# Editing a helical minibinder against MraZ

Target, the transcriptional regulator MraZ from Neisseriaceae: MFGGVHELSIDSKGRLAIPAKFRDLLVRHYTPSLVVTVEARTHLVMYPEAEWQKTAENLQAMNVSGNPAARMFRDLMLNHAETLDLDASGRILLPPSLRRRVQFDKEVTLVGRADRLELWNRERWEANMNAVLDMDPDELAEQLDKAGFRL

Starting binder, 75 residues: GIKETREAIVWLENMLQVLSEKLEKALADPDGDPAEIAWLRKVMSMFRQMKGNNEKLLPVARAAAAANGVSEDDN

Modelled complex:
């Protein structure tokens, strides 16, 4: 399971060093590669190849009839997906097109999400966190319950 | 299911990491806002309880998946 919140930097060539604990999980349970795509304008999502295959199958099976937003979401994720190999130093090269789409700066936050990773502009990650943390705790509990978290 | 329960546990761990760092910073600040400290403690307590509840569910979800012939990774 990928977990933790990691503050990282993208180098001048667009490379990101994947933390050792995530590299270890990839080598042990998957392949030394990540499929990177877009699900929102706020962040990139990154999957081990096997997890991407499951996700892609679910997206292809999705009934988008009469729902232009759902169709756009499916096509966004499928059409922008790129497989990136870890190099000998444990880095991936982020495609410029994906970096521009989410308006990355040098400073990023890598977040573990069990079977996938998320990569955020650091400032946007902090804004997202502050929006969650600014909620009244009882309202936050209600929203998490609606999202399927067990209370 | 197992996948959703694992995702919830990881999300809660990530939030507790972020909140713990914010709390340490606020406590170290001599001008730290008492209302912020109280809020952080309340939300962290809530997240710890939620994480514990989801951790109790993980064995139950695994037993249900096995009974239905659905296997999780056995790596």

The site combined the target's N-terminal residues (Met1 to Val5), a strand and loop (Val111 to Asp115), and a largely hydrophobic, partly helical stretch from Glu126 to the C-terminal Leu151. The binder laid two helices against it. All structures and effects described here were computed, and none was measured. Each variant was built on the current lead and compared with it.

## Glu7→Leu/Val18→Ala/Asn53→His

In the starting binder, Glu7 sat near the target's like-charged Asp115, Val18 touched Val5, and Asn53 hydrogen-bonded to the backbone of Leu151. The predicted effect was unfavorable for binding.

The variant could not be placed reliably on the target. Lost packing or a lost hydrogen bond may have outweighed any relief of repulsion, but the edits could not be separated.

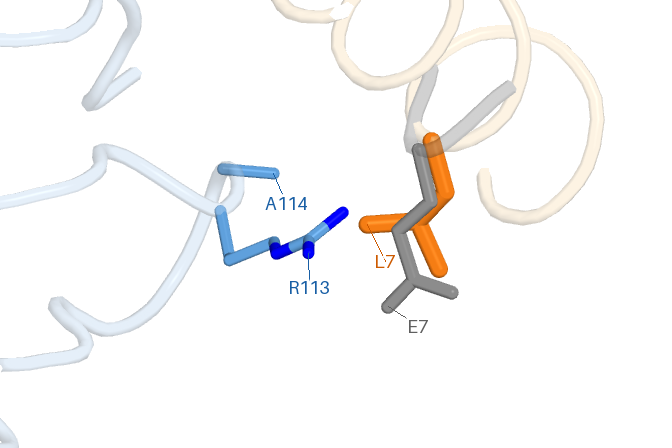
Binder Glu7→Leu near target Arg113 and Ala114, with the old side chain gray, the new one orange and target residues blue. Here and below, any dashes link polar atoms that lie close in one sampled model; the text follows the consensus of the predictions, so the two can differ.

## Glu7→Pro/Leu19→Ala/Phe47→Leu

Besides Glu7 near Asp115, this changed binder Leu19, which rested on target Leu133, and Phe47, which lay against Leu140 and Leu144. In the model, the combination appeared to impair binding.

No dependable binding geometry emerged. Proline could have disturbed the first helix, and the other edits both trimmed hydrophobic side chains.

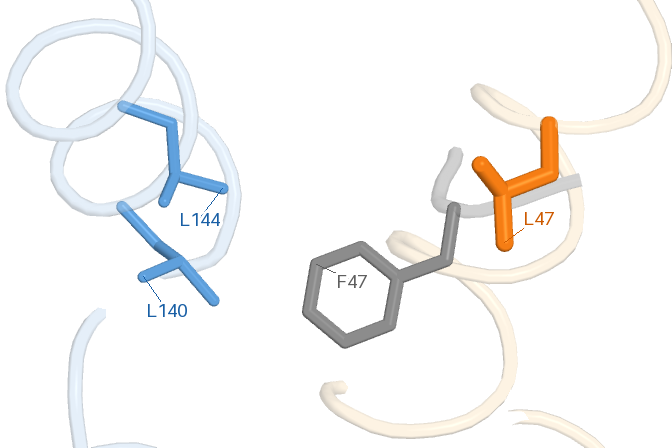
Phe47→Leu by target Leu140 and Leu144, with the variant overlaid on the earlier pose.

## Ala8→Met

Ala8, in the binder's first helix, touched target Phe149. Predicted affinity for the methionine variant went down.

Its placement was too uncertain to read contacts from, so the cause stayed unclear. An aromatic neighbor was evidently no guarantee that a larger hydrophobic residue would help.

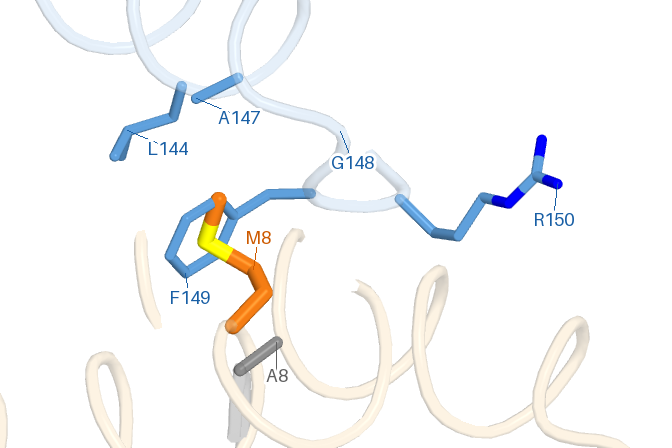
Ala8→Met near target Leu144 and Ala147 to Arg150, with the variant overlaid on the earlier pose.

## Leu19→Tyr

Binder Leu19 lay against Leu133 in a target helix. The computed effect of tyrosine was unfavorable for binding.

Again the model settled on no clear arrangement. A rigid ring with a polar tip may have fitted poorly here. The starting design remained the current lead.

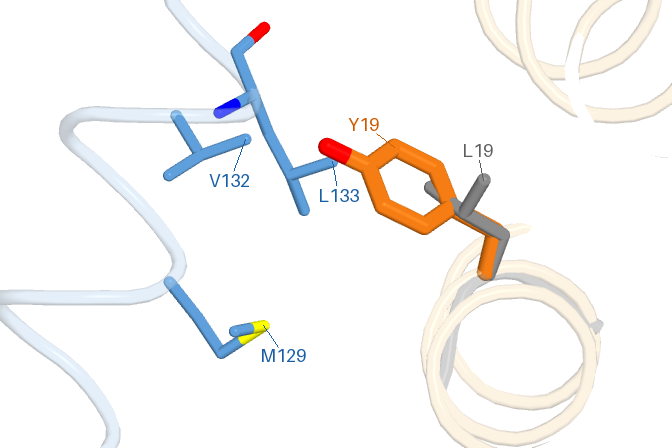
Leu19→Tyr near target Met129, Val132 and Leu133, with the variant overlaid on the earlier pose.

## Ser20→Gly/Glu36→Arg

Neither Ser20 in the binder's first helix nor Glu36 in its second had a consistent target contact. The modeled pair appeared to enhance binding and became the current lead.

Arg36 hydrogen-bonded to the backbone of target Leu133, Gly20 made no steady contact, and binder Leu19 lost its contact with Leu133. Arginine's long reach and hydrogen-bond donors offered a plausible explanation, especially with acidic Asp134 next along the target chain, although glycine's share was unknown.

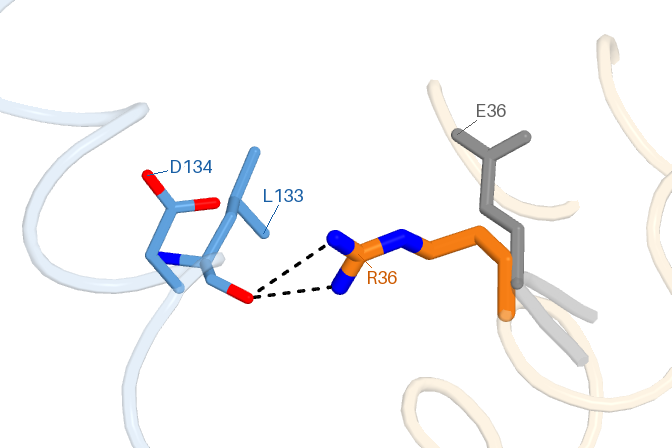
Glu36→Arg beside target Leu133 and Asp134.

## Arg36→Glu/Lys56→Ala

Binder Arg36 held the backbone bond to target Leu133, while Lys56 had no regular partner. Predicted affinity fell, and the current lead stayed.

Neither Glu36 nor Ala56 engaged the target. Binder Leu19 regained Leu133 and Asn54 gained packing with Arg150, but Met50 lost Phe149. Glutamate cannot donate arginine's hydrogen bond, so this supported a role for Arg36 without isolating it.

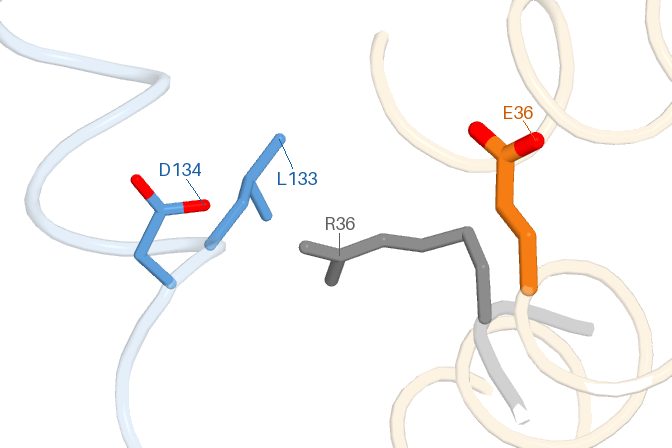
Arg36→Glu beside target Leu133 and Asp134.

## Ala8→Lys

Binder Ala8 still touched target Phe149. Lysine was predicted to be favorable for binding and was carried forward.

Lys8 lay along Gly148 and Phe149 and hydrogen-bonded to the Gly148 backbone. Elsewhere, binder Asn54 gained packing with Arg150, and binder Asp73 formed a salt bridge with target Lys54. Methionine is also long, so the likely difference was lysine's amino group, which can bond to a backbone carbonyl. The two were, however, tried on different backgrounds.

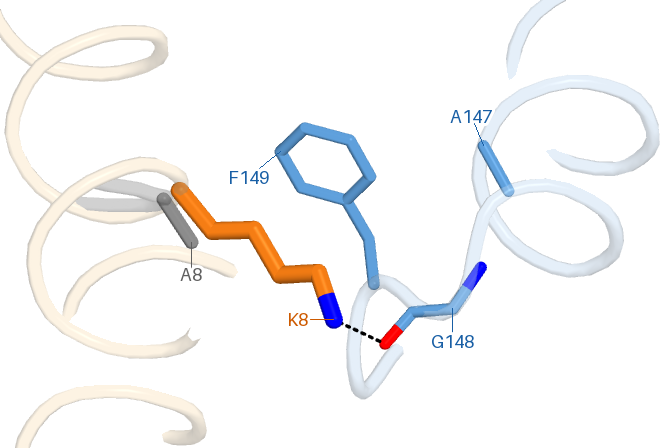
Ala8→Lys beside target Ala147, Gly148 and Phe149.

## Met46→Ala/Asn54→Tyr

In the binder's second helix, Met46 covered target Leu140 and Ala141, and Asn54 touched Arg150 and bonded to its backbone. The modeled variant appeared to impair binding severely and was dropped.

Ala46 no longer reached the target, while Tyr54 kept the backbone bond and added Phe149. Binder Trp39 lost its bond to the Met135 backbone, and Lys42 and Val43 lost Pro137. Binder Leu19 returned to Leu133, and Glu7 came close to Asp115. The second helix seemed to have loosened, whether through a cavity at position 46, bulk at 54, or both.

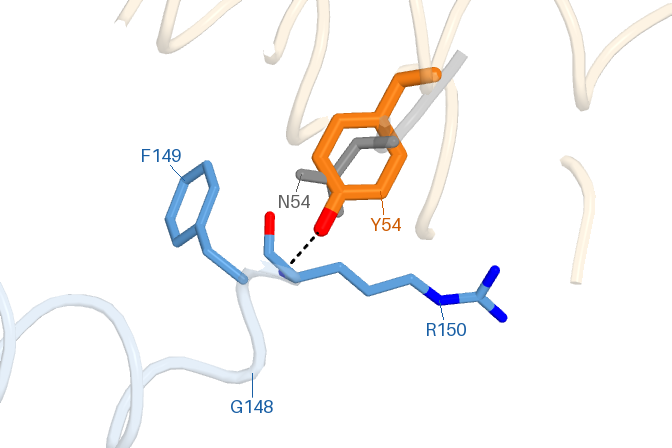
Asn54→Tyr beside target Gly148, Phe149 and Arg150.

## Leu12→Ile/Ser45→Pro/Leu57→Glu

Binder Leu12 touched target Phe149, Ser45 had no steady partner, and Leu57 lay against Arg150. Predicted affinity went up, making this the current lead.

Ile12 kept Phe149, Pro45 stayed out of the interface, and Glu57 added a salt bridge to Arg150 while still lying against it. Binder Arg36 gained a salt bridge with Asp134 and Trp39 reached Leu140, though the Asp73 bridge to target Lys54 disappeared. Charge pairing at 57 was an appealing explanation, but proline might also have adjusted the second helix.

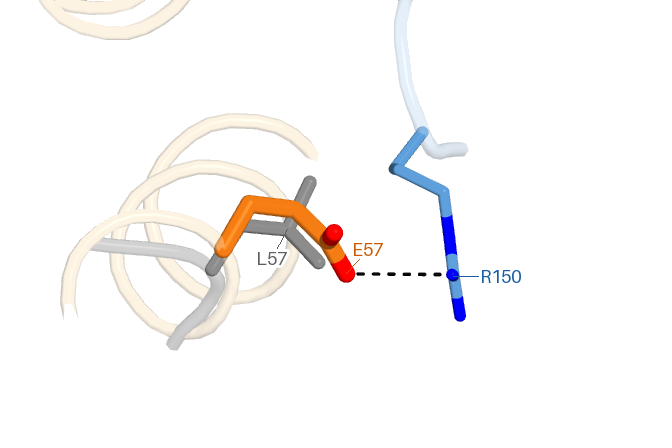
Leu57→Glu beside target Arg150.

## Ala61→Gly

Ala61, late in the binder's second helix, had no lasting target contact. The predicted effect was neutral for binding, and the edit was not kept.

Gly61 made no contact either. A salt bridge appeared between binder Lys3 and target Asp115, without a clear benefit.

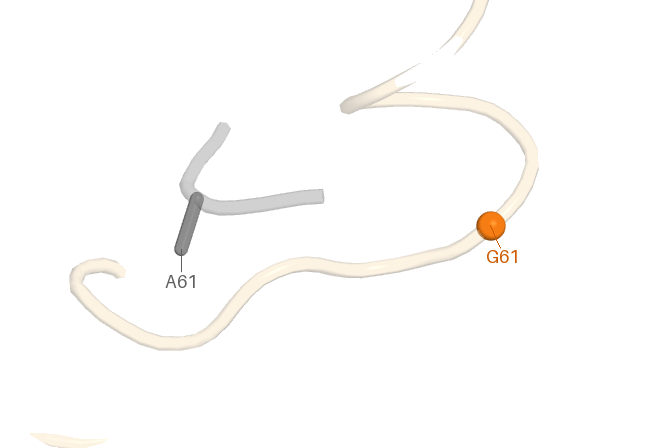
Ala61→Gly, with the old binder overlaid on the new pose and no target residue close enough to draw.

## Arg41→Gln/Ala64→Glu

Neither of these second-helix binder residues engaged the target consistently. The modeled pair appeared to leave binding unaffected and was set aside.

Gln41 and Glu64 also found no partners, suggesting that charge away from the interface mattered little here.

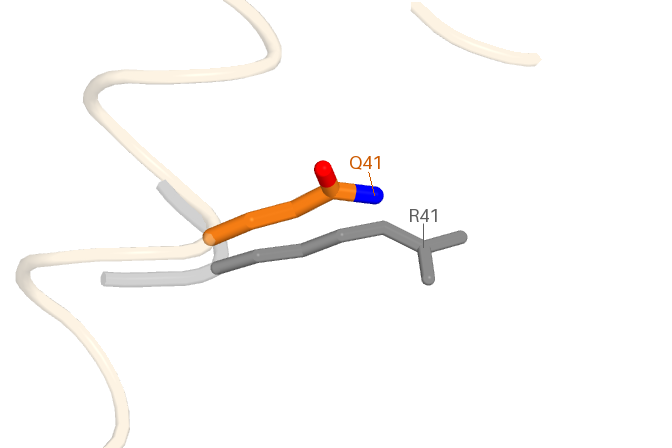
Arg41→Gln, with no target residue close enough to draw.

## Glu7→Ser/Trp39→Met

Binder Glu7 only grazed target Arg113 and Ala114. Trp39 spanned Val132, Leu133, Pro137 and Leu140 and hydrogen-bonded to the Met135 backbone. Predicted affinity went down, so the current lead stayed.

Ser7 was as peripheral as before, but Met39 merely brushed Leu133. Binder Val18 lost Met129, Arg36 lost its packing with Leu133, and Lys42 lost Pro137, while Leu19 regained Leu133. Losing tryptophan's broad ring and NH donor was the likelier cause, though it was not tested alone.

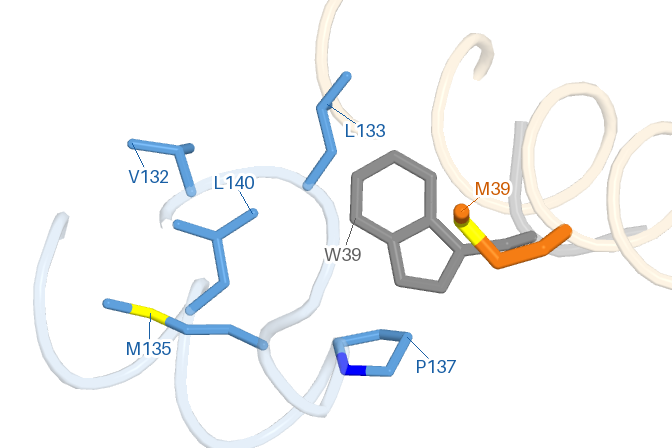
Trp39→Met among target Val132, Leu133, Met135, Pro137 and Leu140.

## Val60→Ala

Val60, in the binder's second helix, had no regular target partner. The computed effect was neutral for binding, and valine was retained.

Ala60 also stayed off the target, so the smaller side chain presumably cost no interface packing.

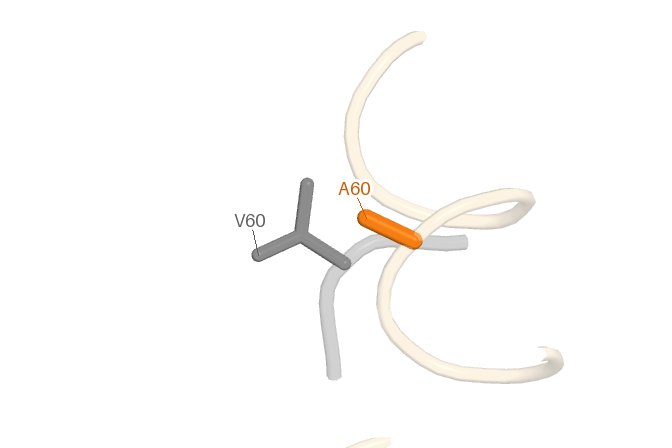
Val60→Ala, with no target residue close enough to draw.

## Gln49→Lys/Pro59→Ala/Ala61→Gly

Binder Gln49 just brushed target Leu151, while Pro59 and Ala61 made no steady contact. In the model, binding appeared essentially unaffected, and the edits were not kept.

Lys49 remained marginal, and Ala59 and Gly61 gained no partners, consistent with positions outside the core interface.

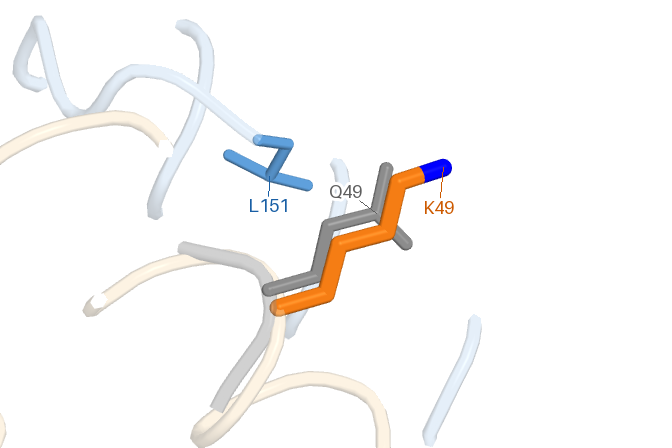
Gln49→Lys near target Leu151.

## Trp11→Tyr/Glu57→Asp

Binder Trp11 lay against target Leu144 and Phe149, and Glu57 paired with Arg150. Predicted affinity stayed about the same, as did the current lead.

Tyr11 kept Phe149 but lost Leu144, and binder Phe47 lost Leu140. Asp57 preserved both the packing and the salt bridge with Arg150. Keeping an aromatic ring and an acid was apparently enough in this pairing.

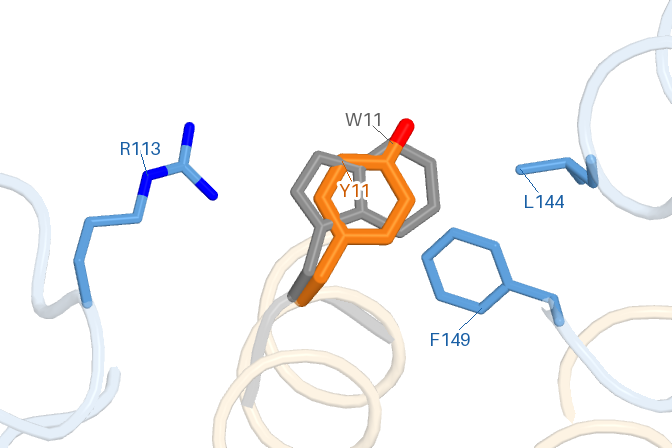
Trp11→Tyr near target Arg113, Leu144 and Phe149.

## Gln49→Glu

Binder Gln49 made only glancing contact with target Leu151. Glutamate was predicted to be neutral for binding and was not adopted.

Glu49 touched Leu151 just as lightly. Together with the lysine variant, this suggested that the position tolerated either charge.

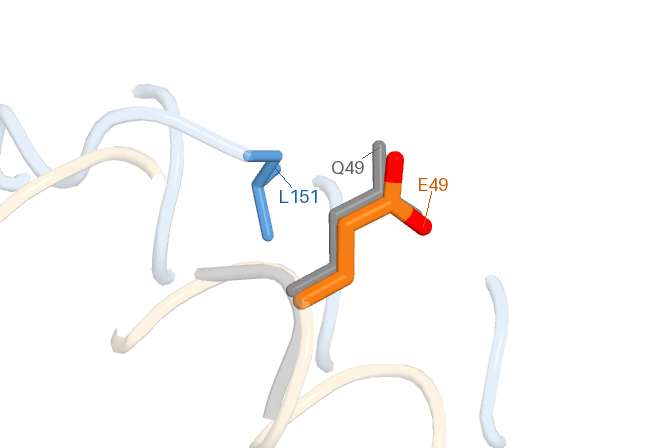
Gln49→Glu near target Leu151.

## The best design and what the target wants

The best design carried Ala8→Lys/Leu12→Ile/Ser20→Gly/Glu36→Arg/Ser45→Pro/Leu57→Glu. Its predicted binding was far better than the start's, and its interface was modeled with confidence.

Final sequence: GIKETREKIVWIENMLQVLGEKLEKALADPDGDPARIAWLRKVMPMFRQMKGNNEKELPVARAAAAANGVSEDDN

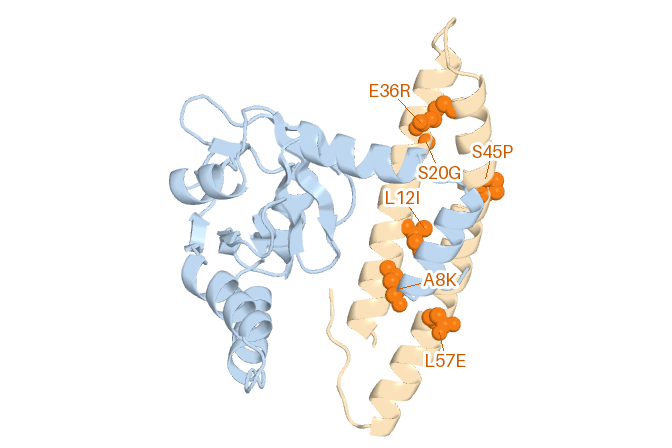
The final complex, with the target pale blue, the binder pale orange and side chains that differ from the start as orange spheres.

The predictions favored substantial hydrophobic side chains along the target's C-terminal stretch. Binder Trp39 covered the patch around Leu133 and Pro137, while Met46, Phe47 and Met50 continued across Leu140, Leu144 and Phe149. An aromatic at binder position 11 and a branched aliphatic at 12 also met Phe149, and Met15 and Val18 met Met129.

Around that core, the models favored polar side chains able to reach target backbone or an opposite charge. Lysine at binder position 8, the only improving edit tested alone, bonded to Gly148. Arginine at 36 paired with Asp134, Lys22 with Glu126, and an acid at 57 with Arg150. Binder Asn14 and Gln17, never varied, bonded to the backbone at Gly4, Gly112 and Val5, and Asn53 and Asn54 did the same at Leu151 and Arg150.

The predictions argued against methionine at binder position 8 and tyrosine at 19. Less certainly, since the edits came in combinations, they disfavored shrinking 18, 39, 46 or 47, enlarging 53 or 54, and returning to an acid at 36. The substitutions tried at 41, 49, 59, 60, 61 and 64 made little predicted difference.